# A nanobody against the helical face of a MazG domain

The binder covers a mostly helical surface that mixes charged, polar and hydrophobic side chains and includes a short connecting loop. This surface belongs to the putative catalytic core domain of a MazG NTP pyrophosphohydrolase from Bacteroidota. All structures and outcomes here come from a structural model, so they are plausible predictions that no experiment has checked.

Target sequence: MHYKGYGKHTQEELEQIIDELQNEKTDLEFTYKKEHAMLNELTQLIRDIYYAAKGFENDKELKAEDIARNISKNIEMFSRQYGFRL

Starting nanobody: QVQLQESGGGLVQAGGSLRLSCAASGGTVENLVVGWFRQAPGKEREFVAASRGYDGATYYADSVRGRFTISRDNAKNTVYLEMNSLKPEDTAVYYCAAVILLSSGVSRSEQYDFWGQGTQVTVSS

Backbone model:
């Protein structure tokens, strides 16, 4: 009995497929790490903004203009770091 | 306006310990990011440690990790830098600095809006 399968691969073909899959895996790992870092930093930015606003409510000596400037600066830093368009 | 005054500097022998204080007014340290920087003669100002007030997160330069501890006393509105196992290369003017919000770049001195006048720390061999 003779099997001619469309799933057959030479050793060279399998080595090329493995190399391509390894490259794809490396690219996906890089992308995942970058997106994970971005999410963590965005979460931290949201918390920082929330507590800056709460601190203003509880600390009468802080100036609203300083808080607004700091919020804008930190959002702009995040935007530049990750290419997020404002 | 936030004002900061450092104290606790001085002369200490290598291997010794010293505690710096950063007393704040015009803002509550619980609502600030407070950092410590240092500058030795002829060198650039370098990051030492920082504390984010609202969650207590702490950050250390590699050169001081394990030897220095940043802490806070909210009742006294003061941030401390406990320095242990001091070395001659720790000799510098130490500055505290503060900013209301800083989500990244905690080690970059240009991110801090308010600065103290500095306190000298000298570590003799």

Numbering is sequential along each chain and follows no antibody scheme. Each variant makes one swap in the nanobody and is compared with the best design so far, initially the starting sequence.

## The CDR1 edge and the CDR3 loop

We begin in CDR1 with asparagine 31 to arginine. The asparagine rests against target Gly55. This variant scores below the start, and the model cannot place it reliably. Arginine may be too long for such a close approach.

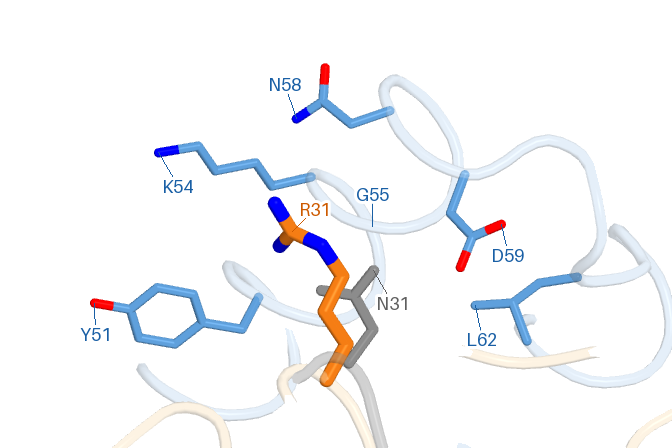
Asparagine 31 to arginine near target Gly55, Asn58 and Asp59, with the old side chain gray, the new one orange and target residues blue. Dashes in these pictures mark polar contacts in a single prediction; a bond that most other predictions lack is treated as absent in the text.

In CDR3, serine 103 to arginine replaces a residue that touches target Leu45 and hydrogen-bonds to target Asn74 through both backbone and side chain. The result is inferior by the score. Its docking is again uncertain, perhaps because the site has little room for a long side chain.

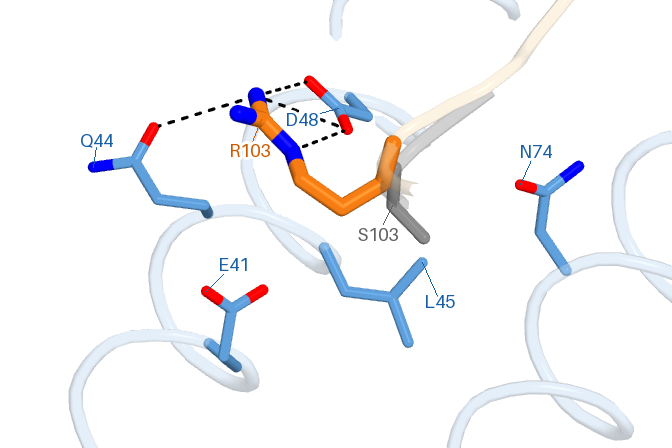
Serine 103 to arginine near target Leu45, Asp48 and Asn74.

Aspartate 113 to serine alters a residue with a salt bridge to target Arg69 and a hydrogen bond to target Asn70. It scores below the start. Serine only grazes Asn70, and the backbone bond from binder Gln111 to target Lys73 disappears. The carboxylate probably helps secure this end of CDR3.

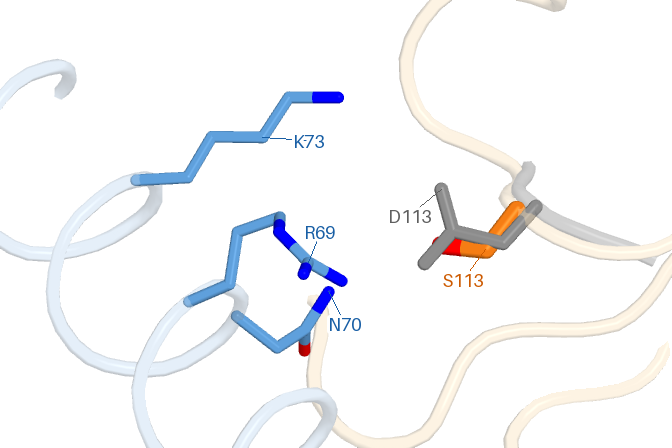
Aspartate 113 to serine beside target Arg69, Asn70 and Lys73.

Leucine 102 to proline changes a residue that only brushes target Asp48, Asn74 and Met77. By the score, the variant is inferior. Binder Ser103 shifts from target Leu45 toward Lys73 and Met77, while binder Arg52 loses its salt bridge to Asp48. Proline's constrained backbone may reshape the loop.

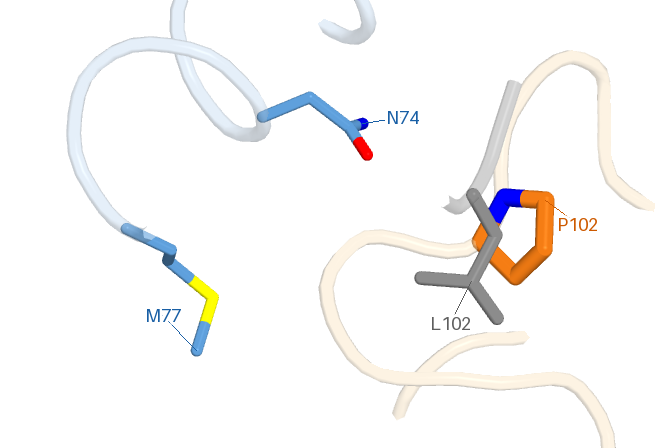
Leucine 102 to proline beside target Asn74 and Met77.

Phenylalanine 114 to leucine trims a ring that makes slight contact with target Asp66. This variant scores far below the start, and no dependable arrangement of the complex emerges. So light a contact cannot explain the drop; the ring may support CDR3 itself.

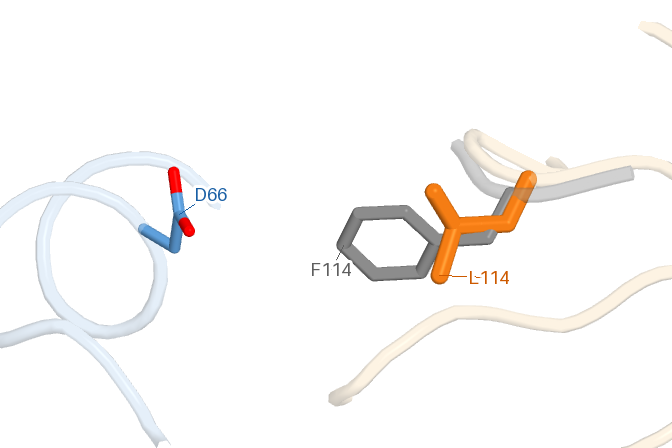
Phenylalanine 114 to leucine near target Asp66.

Serine 103 to threonine adds a methyl group to the residue that meets target Leu45 and Asn74. The variant scores above the start and becomes the best design so far. Threonine keeps the backbone bond to Asn74, nestles against target Gln44 and Leu45, and hydrogen-bonds to target Asp48. Binder Ser104 also gains a bond to target Glu41. A compact, branched side chain with a hydroxyl seems to suit this partly hydrophobic spot.

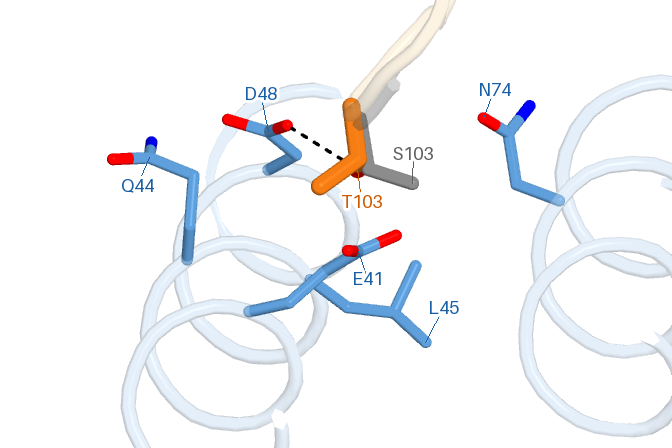
Serine 103 to threonine among target Gln44, Leu45, Asp48 and Asn74.

## The target's loop and the flanks of CDR3

With Thr103 carried forward, glycine 27 to leucine adds a side chain where CDR1 skims target Glu61 and Leu62. The variant is far inferior by the score. The model finds no convincing placement, which suggests that CDR1 needs glycine's small size or backbone freedom here.

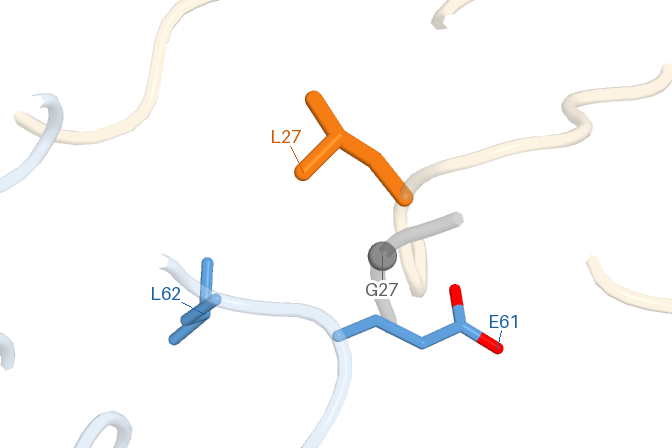
Glycine 27 to leucine near target Glu61 and Leu62.

Serine 104 to lysine replaces the hydroxyl that bonds to target Glu41. It scores below the best design so far. Lysine forms a salt bridge with Glu41 and a hydrogen bond to target Gln81. However, binder Tyr54 loses contacts with target Gln44, Arg47 and Asp48, and binder Asp55 approaches the like-charged Asp48. The local gain appears to be outweighed by disruption in CDR2.

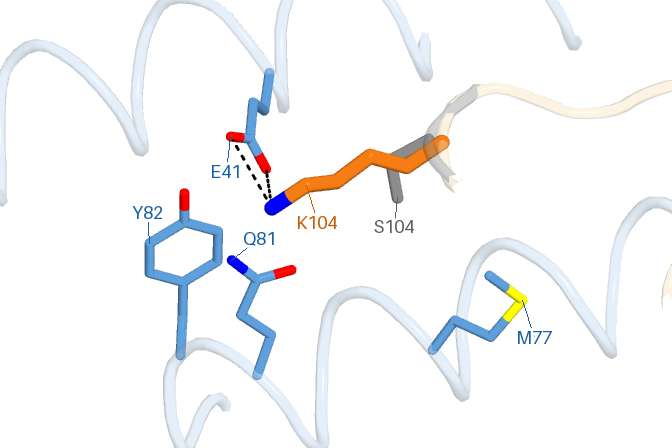
Serine 104 to lysine near target Glu41, Met77 and Gln81.

Next comes threonine 28 to lysine. The threonine bonds to target Asp59 in the starting design but has no consistent partner in the best design so far. This swap is superior by the score and is carried forward alongside Thr103. Lysine lies against Asp59, bonds to it through the backbone, and hydrogen-bonds to the backbone of target Asn58. Binder Asn31 gains bonds to both, although binder Gly26 loses its bond to target Glu61. Lysine's reach probably helps seat CDR1 along this acidic loop.

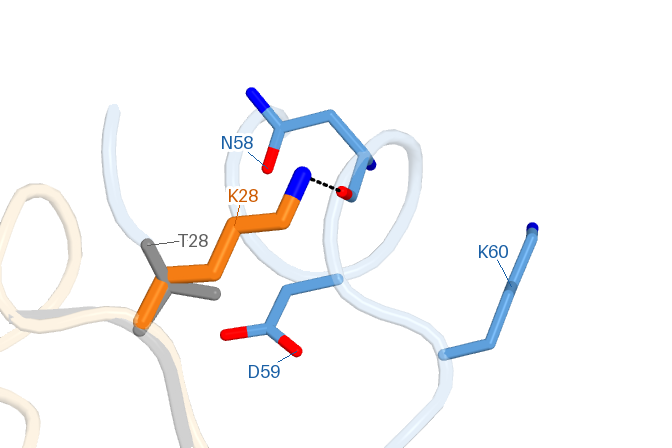
Threonine 28 to lysine beside target Asn58, Asp59 and Lys60.

Aspartate 113 to valine removes a carboxylate that now bonds only to target Asn70. The result scores far below the best design so far. Valine scarcely meets Asn70 and, despite new backbone bonds elsewhere, binder Gln111 again loses its bond to target Lys73. A hydrophobic group seems even less suited than serine to these polar surroundings.

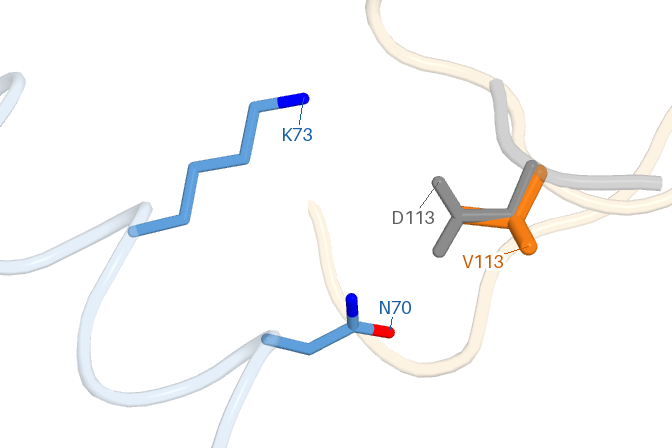
Aspartate 113 to valine beside target Asn70 and Lys73.

## CDR2 and the helix bearing Asp48

Arginine 52 to lysine keeps the charge of a residue that hydrogen-bonds to target Gln44 and forms a salt bridge with target Asp48. The score marks this variant as inferior. The salt bridge survives, but the Gln44 bond goes, as does the bond from binder Tyr54 to the Asp48 backbone. Arginine's broad guanidinium group can apparently serve both partners, while lysine's amine serves one.

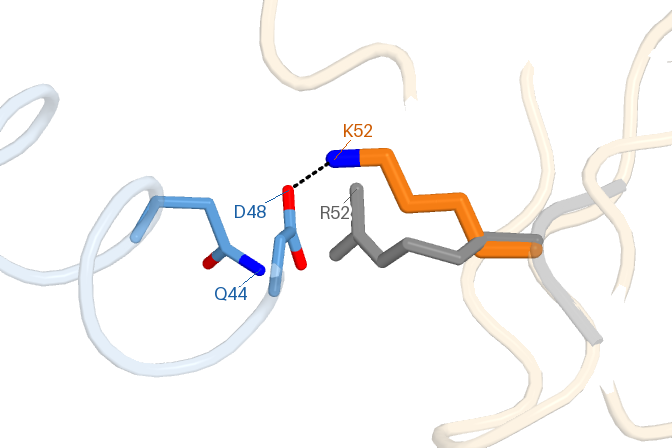
Arginine 52 to lysine facing target Gln44 and Asp48.

Tyrosine 54 to arginine replaces a ring that lies against target Arg47, Asp48 and Tyr51. The tyrosine also hydrogen-bonds to target Gln44 and to both the side chain and backbone of Asp48. This variant scores below the best design so far. Arginine retains the packing and the Gln44 bond and forms a salt bridge with Asp48, but lacks the backbone bond. The rigid ring may fit the helix more precisely.

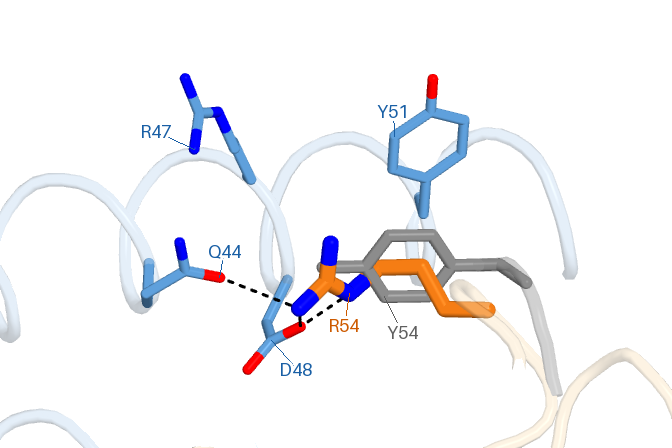
Tyrosine 54 to arginine among target Gln44, Arg47, Asp48 and Tyr51.

Tyrosine 54 to glutamate puts an acid in place of that same ring and its hydrogen bonds. The outcome is far inferior by the score, and the model cannot settle on a docking. Losing the ring while bringing negative charge near target Asp48 is a likely cause.

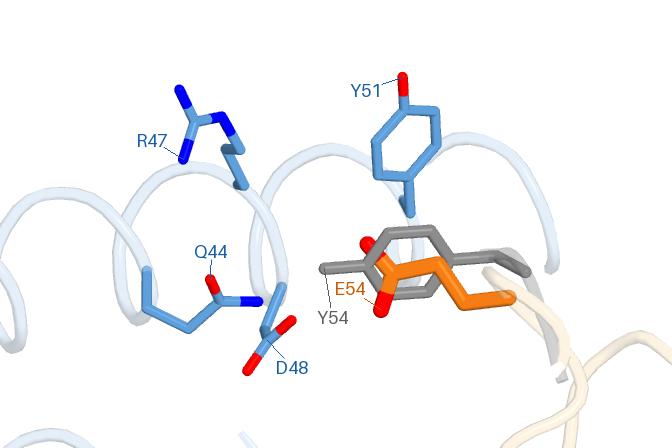
Tyrosine 54 to glutamate near target Gln44, Arg47, Asp48 and Tyr51.

Threonine 103 to glutamine lengthens the CDR3 residue that touches target Gln44 and Leu45 and bonds to target Asp48 and Asn74. It scores far below the best design so far. Glutamine reaches the backbone of target Glu41 but gives up the Asp48 bond, and binder Arg52 loses its salt bridge. As with arginine here, extra length seems to unsettle the site.

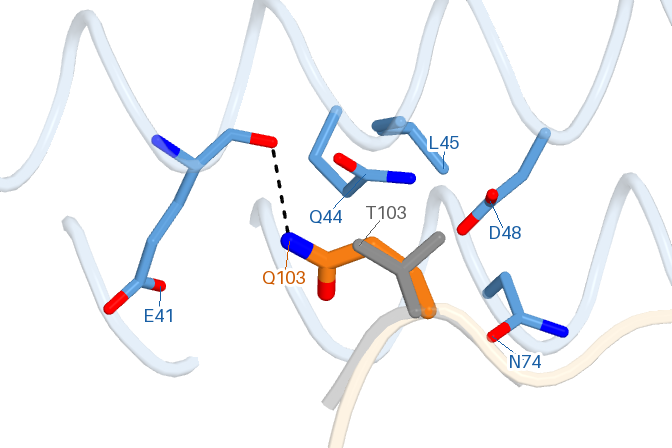
Threonine 103 to glutamine among target Glu41, Leu45, Asp48 and Asn74.

## The rim at Glu61 and the patch at Gln44

Glycine 26 to tyrosine enlarges a CDR1 residue that lightly touches target Glu61 and Leu62. The variant scores about level with the best design so far and is not kept. The ring leans on Glu61, while binder Asn31 loses its bond to target Asp59. The gain and loss may cancel.

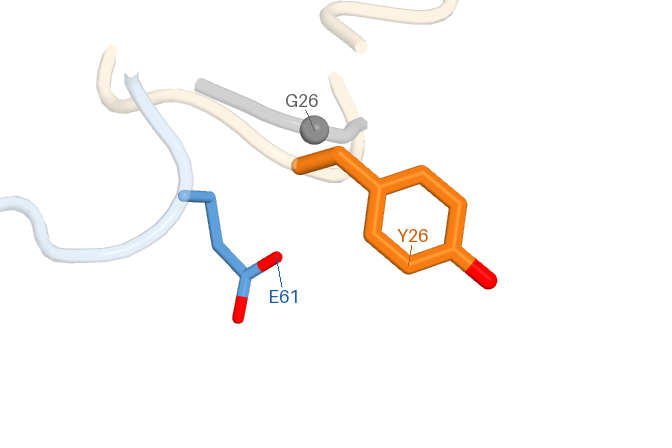
Glycine 26 to tyrosine beside target Glu61.

Arginine 52 to valine removes the charged group that engages target Gln44 and Asp48. By the score, this variant is far inferior. Valine makes no lasting contact, and binder Tyr54 loses its packing against target Arg47 and its bond to the Asp48 backbone. Lysine's milder result suggests that both charge and reach matter.

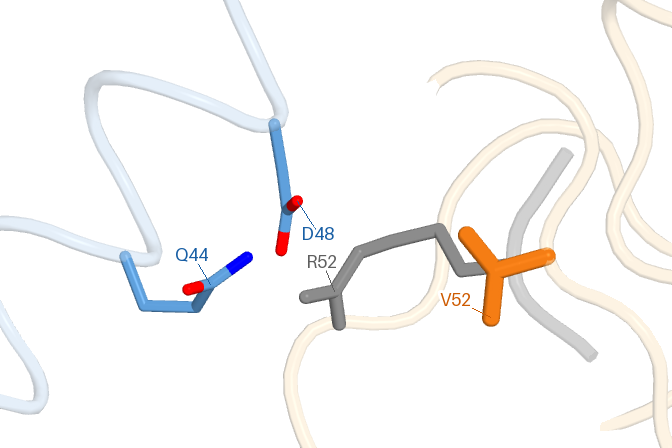
Arginine 52 to valine facing target Gln44 and Asp48.

## What this surface asks of a binder

The best design overall combines serine 103 to threonine with threonine 28 to lysine. It scores far above the start, although its predicted interface is only moderately certain.

Final nanobody: QVQLQESGGGLVQAGGSLRLSCAASGGKVENLVVGWFRQAPGKEREFVAASRGYDGATYYADSVRGRFTISRDNAKNTVYLEMNSLKPEDTAVYYCAAVILLTSGVSRSEQYDFWGQGTQVTVSS

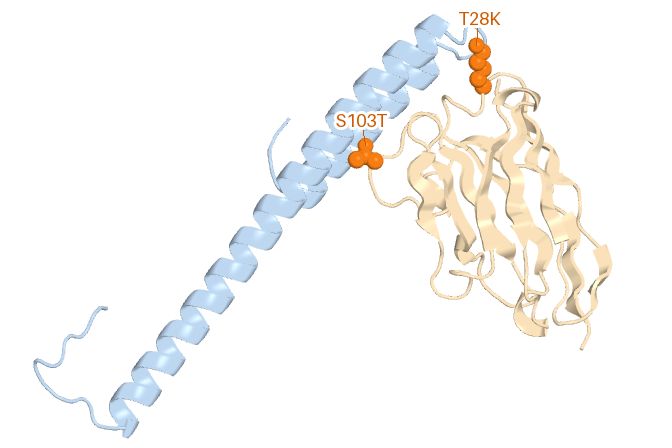
The whole final complex, with the target pale blue, the binder pale orange and side chains that differ from the start shown as orange spheres.

The predictions favor a network around target Gln44 and Asp48, supplied by the binder's arginine at 52, tyrosine at 54 and compact threonine at 103. In CDR3, they favor serine at 104 facing target Glu41 and aspartate at 113 facing target Asn70. In CDR1, Lys28 and Asn31 suit the target's Asn58 and Asp59.

Binder Ile100 adds hydrophobic contact with target Leu62 and Ile67, and Leu101 with target Ile49 and Ile71. Binder Gln111 meets target Lys73 and Met77. These three positions remain unvaried, so their preferences are untested.

The predictions disfavor long side chains at binder positions 31, 103 and 104, an acid at 54, proline at 102, and valine at 52 or 113. They also favor retaining Gly27 and Phe114 despite their light contacts. On this surface, a new salt bridge is not expected to help when it costs the existing network around Asp48.